# Side-chain changes in a minibinder against an allophanate hydrolase C-terminal domain-containing protein

The target is an allophanate hydrolase C-terminal domain-containing protein from Gammaproteobacteria, or possibly one domain of it: MKDHIDVVVCGAHLSGMALNPQLLERDAVLIQATESAAEYRLYAIAGGPPFRPAMVKVSHGGAAIPVEVWRLSAAAFGDFVSLIPAPLGIGKVKLADGRVECGFIAEPIALEGATDISHFGGWRNYMASVQ

The starting design is a 94-residue minibinder: NKERVEYLEYRIIDFRKSLIYVPKLYKRSQRKLKAAKAAYAKAPSDDIQEDIDHIELALKQIAELFEYFKAELAIAIARYKKYKPLWEAELAAQ

Folding the sequences together gives this model.
Amino acid sequence: MKDHIDVVVCGAHLSGMALNPQLLERDAVLIQATESAAEYRLYAIAGGPPFRPAMVKVSHGGAAIPVEVWRLSAAAFGDFVSLIPAPLGIGKVKLADGRVECGFIAEPIALEGATDISHFGGWRNYMASVQ
Amino acid sequence: NKERVEYLEYRIIDFRKSLIYVPKLYKRSQRKLKAAKAAYAKAPSDDIQEDIDHIELALKQIAELFEYFKAELAIAIARYKKYKPLWEAELAAQ
């Protein structure tokens, strides 16, 4: 196997969303559409555009958040991560099947003025609901 | 209707940018595939075959996303044409 890294995305980088081309230009491929473990809450960050979510791990009251797993070379992954603006970053995300992969997480400041949208069934559904 | 119209304007602009940009990515990936196939012909290896398979999958997915963006733009434009006059009427009634 060639050196690669899988990245879990939950928002603007999902297939068909505004920032998905950032993955495509780095030769990423979609490996899996799945959910996070039921240990997360999803927020719509205040402000925008760009409209982006913050996904955070919680000890109680978590939901399974629809996510996608995208595969890139290690070099492309490093380049991709370098472009992610605060208050978002890459951490470890647990998937519904128990795997742990690199994925989008948020700094606590992202939640100031944010709206909990965990009940919409994912960012794609949330964005469809606001139109 | 204000929020809906503003969101649709954002989506239309975003889809149009993607429809210009995504074909450029497709052409770039086609060139990478050609180079990878040439490298394979010169010195076959499992690593190069894996690169070819990855690029072929990427090309398929880029093409599928282009068609998705086209369809979504058409929907967004149709909804925009429906809701913009309603918001304008609301403004005129203030």
């Amino acid at each position: 196997m060639k050196d690669h890294i899988d990245v879990v995305v939950c928002g603007a980088h999902l297939s068909g969303m505004a920032l998905n081309p950032q993955l495509l230009e780095r030769d990423a491929v979609l490996i899996q559409a799945t959910e996070s473990a039921a240990e997360y809450r999803l927020y719509a960050i205040a402000g925008g555009p760009p409209f982006r979510p913050a996904m955070v791990k919680v000890s109680h009251g978590g939901a399974a958040i629809p996510v996608e797993v995208w595969r890139l070379s290690a070099a492309a992954f490093g380049d991709f991560v370098s472009l992610i603006p605060a208050p978002l970053g890459i951490g470890k995300v647990k998937l519904a099947d128990g795997r742990v992969e690199c994925g989008f997480i948020a700094e606590p400041i992202a939640l100031e003025g944010a709206t909990d949208i965990s009940h919409f069934g994912g960012w794609r559904n949330y964005m469809a609901s606001v139109q | 209707n204000k929020e809906r119209v503003e969101y649709l304007e954002y989506r239309i602009i975003d889809f149009r940018k993607s429809l210009i940009y995504v074909p450029k990515l497709y052409k770039r990936s086609q060139r990478k595939l050609k180079a990878a196939k040439a490298a394979y012909a010169k010195a076959p290896s499992d690593d190069i075959q894996e690169d070819i398979d990855h690029i072929e999958l990427a090309l398929k997915q880029i093409a599928e996303l282009f068609e998705y963006f086209k369809a979504e733009l058409a929907i967004a434009i149709a909804r925009y044409k429906k809701y913009k006059p309603l918001w304008e009427a609301e403004l005129a009634a203030q």

The site centres on the target stretch from S15 to L30, where hydrophobic L24 and V29 lie beside acidic E25 and D27. Both target termini and a loop bearing P49 and F51 complete it. The binder presents two helices to this surface.

All structures and outcomes are computed rather than measured, reflecting how a prediction model judges each variant's interface. Each variant is built on the current lead and replaces it only if the modelled interaction gets stronger.

## Y10I and H54Y

Binder Y10, on helix 1, rests against target P49 and F51. Binder H54, on helix 2, touches target V29 and hydrogen-bonds to the D27 backbone. With isoleucine and tyrosine in their respective places, the modelled interaction gets weaker. No reliable pose emerges, and neither change can be blamed individually.

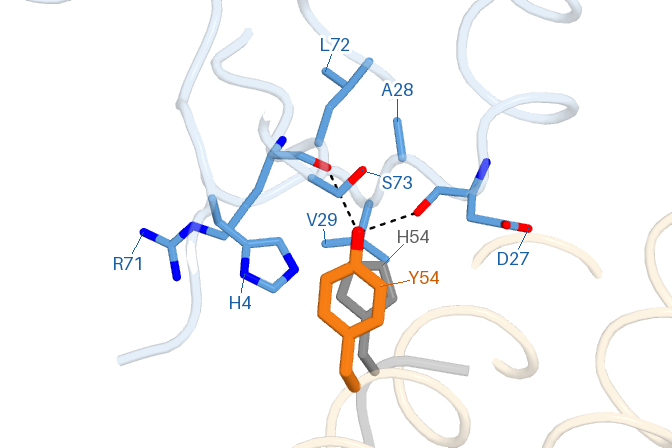
H54Y near target D27, V29 and R71, with the old side chain gray, the new one orange and target residues blue. The close-ups each come from a single predicted structure, whose polar contacts are dashed; the text follows the consensus of the predictions, so the two can differ.

## H54N

Asparagine alone now replaces the histidine lying against target D27 and V29. The modelled interaction becomes far weaker. The binder cannot be placed with confidence, so there are no new contacts to explain the loss.

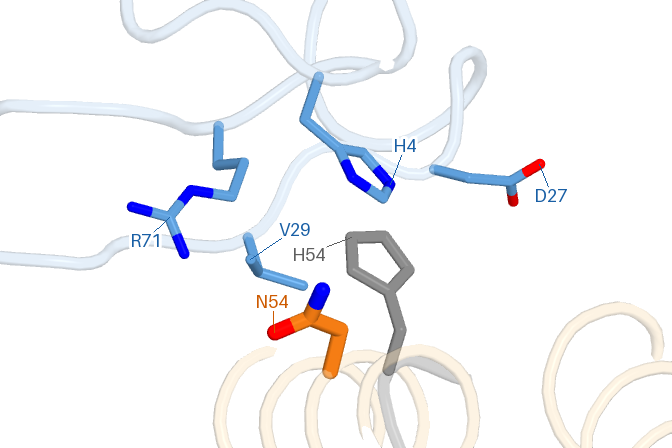
H54N beside target H4, D27, V29 and R71.

## Y10E and L65N

Glutamate replaces the tyrosine on target P49 and F51, while asparagine replaces a helix 2 leucine touching target S15 and L24. Together they weaken the modelled interaction sharply. The pose is uncertain, but putting polar groups against largely hydrophobic surfaces is a plausible cost at either position.

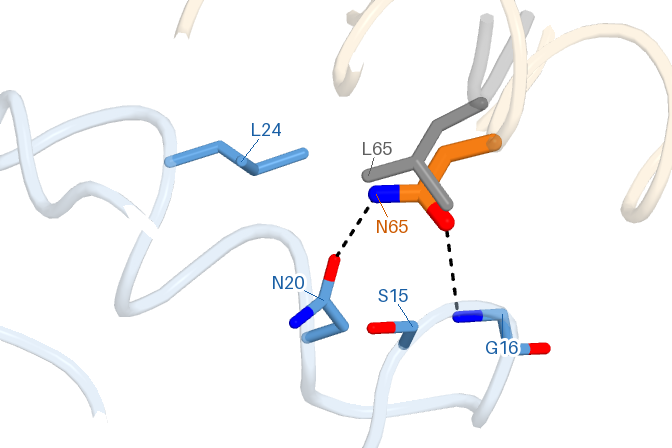
L65N with target S15, G16, N20 and L24.

## I62R

Binder I62, on helix 2, only grazes target L24. Changing it to arginine makes the modelled interaction much stronger, and this variant becomes the current lead. R62 lies against target L24 and hydrogen-bonds to the backbone of L24 and A28. It probably reaches surface that the short, β-branched isoleucine cannot.

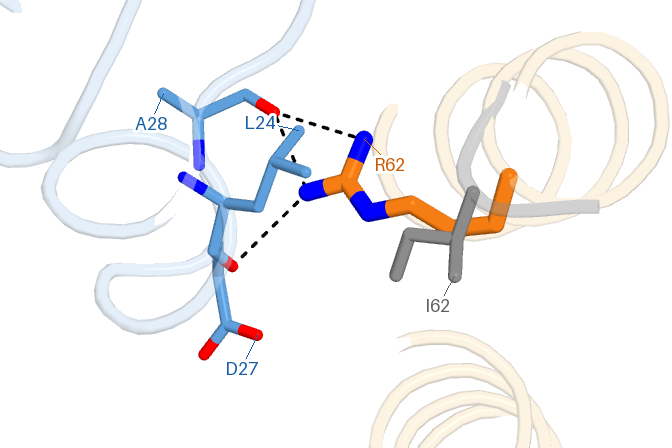
I62R beside target L24, D27 and A28.

## Q61S

Serine replaces binder Q61, a helix 2 residue that contacts target V29 and L30 and hydrogen-bonds to the L30 backbone. The modelled interaction weakens. Serine keeps the hydrogen bond but loses the packing, suggesting that glutamine's length matters, although contacts also rearrange elsewhere.

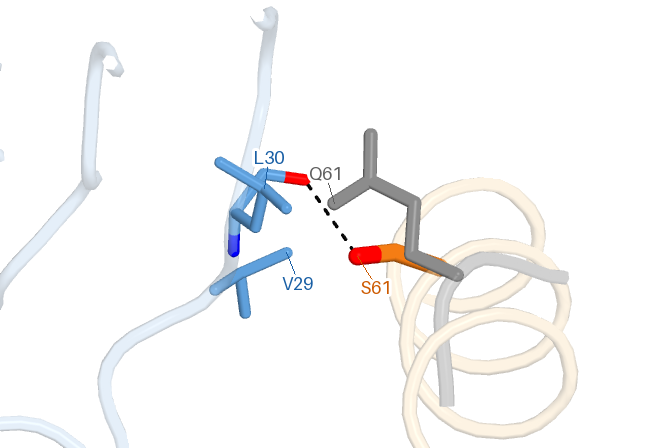
Q61S near target V29 and L30, with the old binder laid onto the new pose.

## Q61N

The same glutamine, against target V29 and L30, becomes asparagine. The result is a weaker modelled interaction. N61 retains the local contacts, but binder Y21 and L25 lose their packing against target E25. Perhaps a shorter side chain reaches the target backbone only at the expense of fit along helix 1.

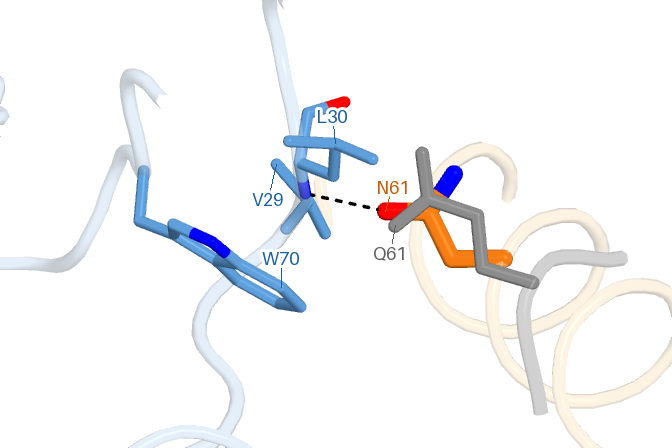
Q61N with target V29, L30 and W70.

## R62L

Leucine replaces the arginine that touches target L24 and bonds to the L24 and A28 backbone. The modelled interaction is essentially unchanged, and R62 stays. Leucine preserves only the packing, which suggests that reaching target L24 matters more than the hydrogen bonds.

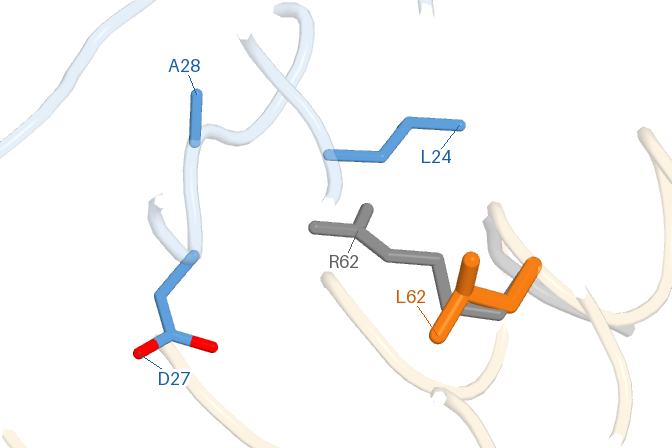
R62L beside target L24, D27 and A28.

## Y21L

Binder Y21, on helix 1, covers target P21 and E25 and hydrogen-bonds to the latter. With leucine here, the modelled interaction grows far stronger, and the change joins I62R in the current lead. L21 keeps the packing against target E25 without the hydrogen bond. A compact aliphatic group may fit this target helix better than a ring.

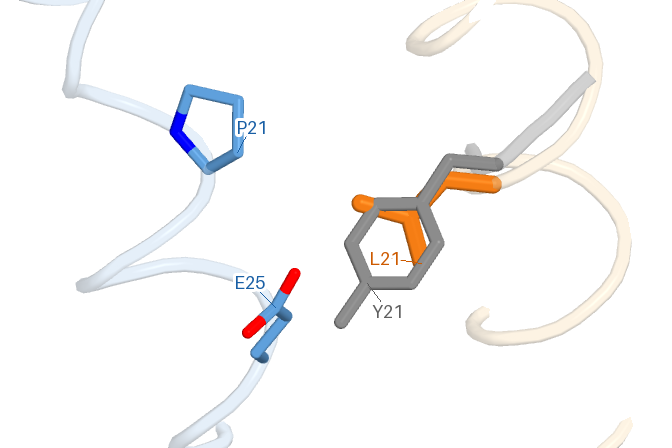
Y21L facing target P21 and E25.

## L21F

The new leucine, resting on target E25, becomes phenylalanine. This weakens the modelled interaction, even though F21 touches both target P21 and E25. Both aromatic residues thus trail leucine, pointing to ring bulk or shape as the likely drawback.

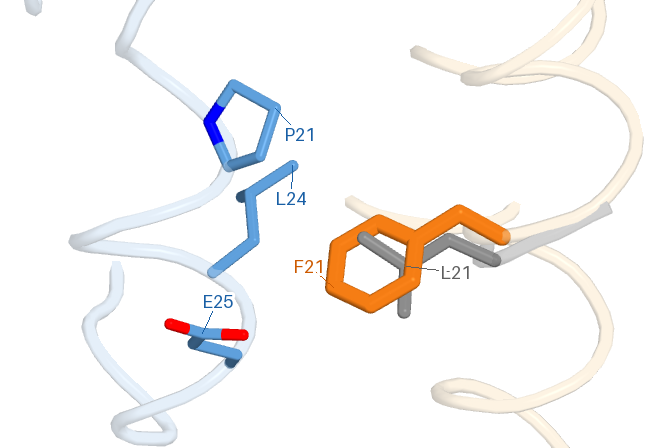
L21F facing target P21, L24 and E25.

## R28W and R62L

Binder R28, on helix 1, forms a salt bridge with target D27 and bonds to the E25 backbone, while binder R62 contacts target L24 and A28. They become tryptophan and leucine, and the modelled interaction is much weaker. The binder shifts, and neither new residue holds a steady contact. Since R62L alone is tolerated in an earlier lead, losing R28 is the likelier cause, though this is not isolated.

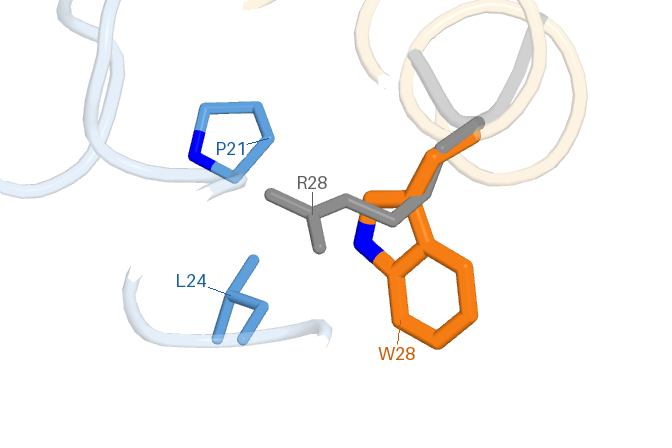
R28W near target P21 and L24, with the old binder laid onto the new pose.

## A58G

Glycine replaces binder A58, which just brushes target V29 from helix 2. The modelled interaction stays about level. Glycine is similarly marginal, so the alanine methyl group probably contributes little.

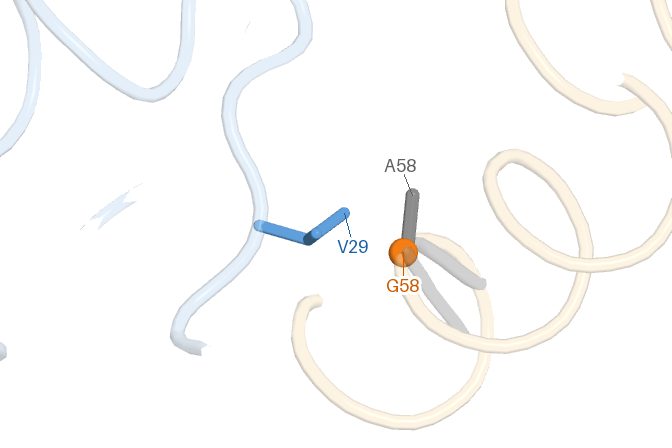
A58G next to target V29.

## Y7N and E50D

Binder Y7, on helix 1, lies against target F51, M127 and Q131, and binder E50, on helix 2, scarcely reaches target M1. Changing them to asparagine and aspartate makes no appreciable difference to the modelled interaction, and neither is kept. N7 hydrogen-bonds to the target V130 backbone, and the backbone of binder D50 bonds to that of target M1. These bonds may offset the lost aromatic packing.

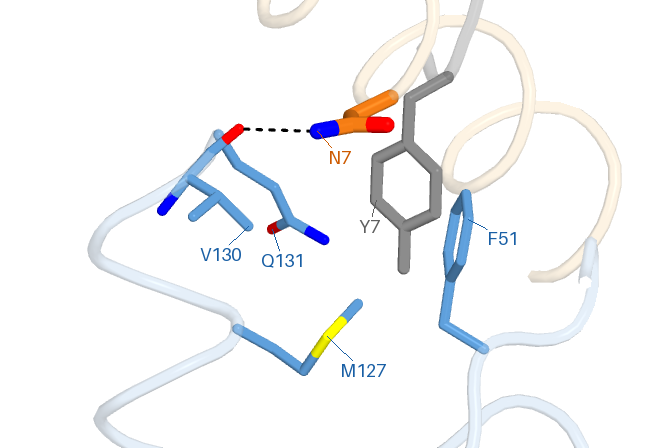
Y7N among target F51, M127, V130 and Q131.

## Y7N and F69L

Asparagine again replaces the tyrosine on target F51, M127 and Q131, now with leucine replacing binder F69, which meets target G16 from helix 2. The modelled interaction gets stronger, and both changes enter the current lead.

N7 again bonds to the target V130 backbone, while L69 only skims target G16. Binder L8, Y10 and D14 gain contacts with target Q131, F51 and A18, respectively. Removing both rings may let helix 1 settle closer. The contrast with the preceding variant suggests a role for F69L, but that change is not tested alone.

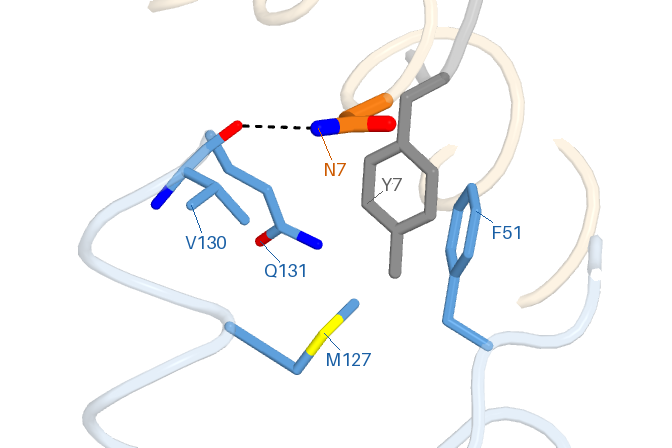
Y7N with target F51, M127, V130 and Q131.

## F15Q and H54S

Glutamine replaces binder F15, on helix 1 at the fringe of target G16, and serine replaces the histidine on target D27 and V29. The modelled interaction holds roughly steady. Both new residues make only glancing contact, while binder R11 and E50 gain hydrogen bonds to target Q131 and M1. Histidine appears dispensable in this setting, and the contacts do not explain the contrast with H54N.

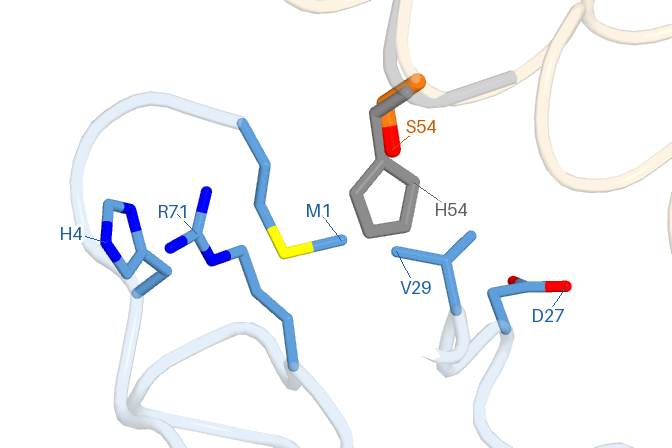
H54S near target M1, D27 and V29.

## R11T

Binder R11, on helix 1, bonds to the target G16 backbone and leans on Q131. Threonine leaves the modelled interaction much as it was. It touches and hydrogen-bonds to target Q131, so the new bond plausibly compensates for the old.

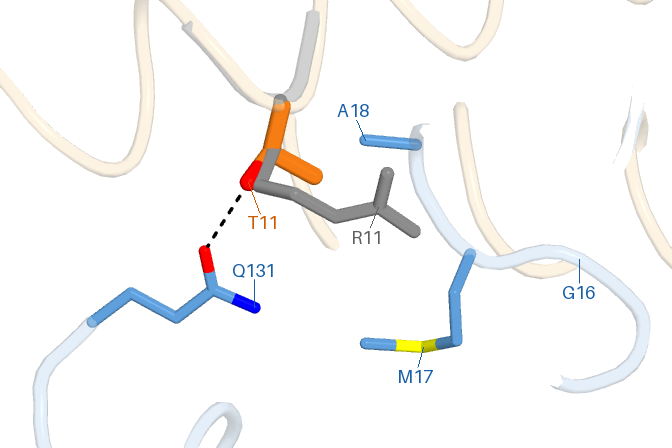
R11T with target G16, M17, A18 and Q131.

## A58L

Leucine replaces the alanine at the edge of target V29. Little changes in the strength of the modelled interaction, and the current lead stands. L58 contacts target D27 and V29 to no evident benefit, so this position appears tolerant of size.

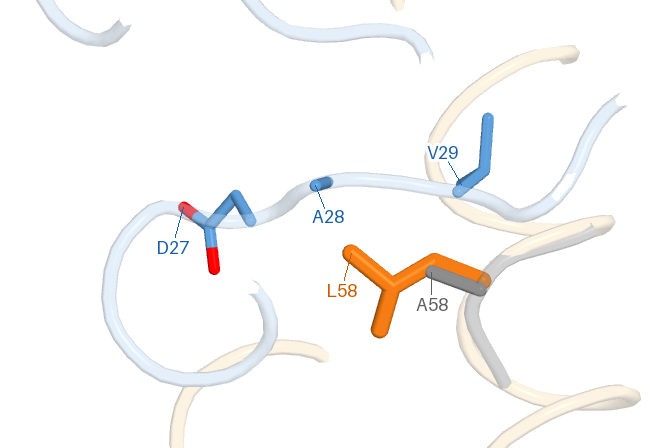
A58L beside target D27, A28 and V29.

## The design with Y7N, Y21L, I62R and F69L

The best design overall has a confidently predicted interface and a far stronger modelled interaction than the start: NKERVENLEYRIIDFRKSLILVPKLYKRSQRKLKAAKAAYAKAPSDDIQEDIDHIELALKQRAELFEYLKAELAIAIARYKKYKPLWEAELAAQ

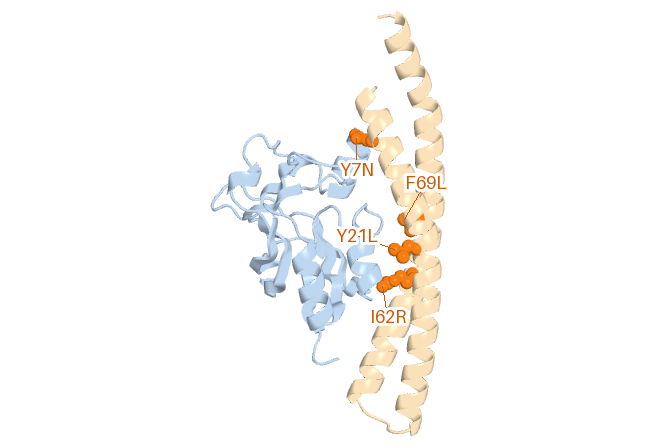
The final complex, with the target pale blue, the binder pale orange and the side chains changed by Y7N, Y21L, I62R and F69L as orange spheres.

The predictions favor a binder that covers target P21, L24 and E25 with aliphatic side chains, here leucines at binder positions 21, 25 and 65. Position 62 does best when it reaches target L24, as arginine or leucine can. Basic binder residues R28 and K32 pair with target D27, and glutamine at 61 suits target V29 and L30. Asparagine at 7 and leucine at 69 are favored as a pair, while binder positions 11 and 58 tolerate the alternatives tried.

On the binder, the predictions argue against aromatic rings at 21, shorter side chains at 61 and asparagine at 54. They also disfavor Y10I with H54Y, Y10E with L65N, and replacing both arginines at 28 and 62 with hydrophobic residues.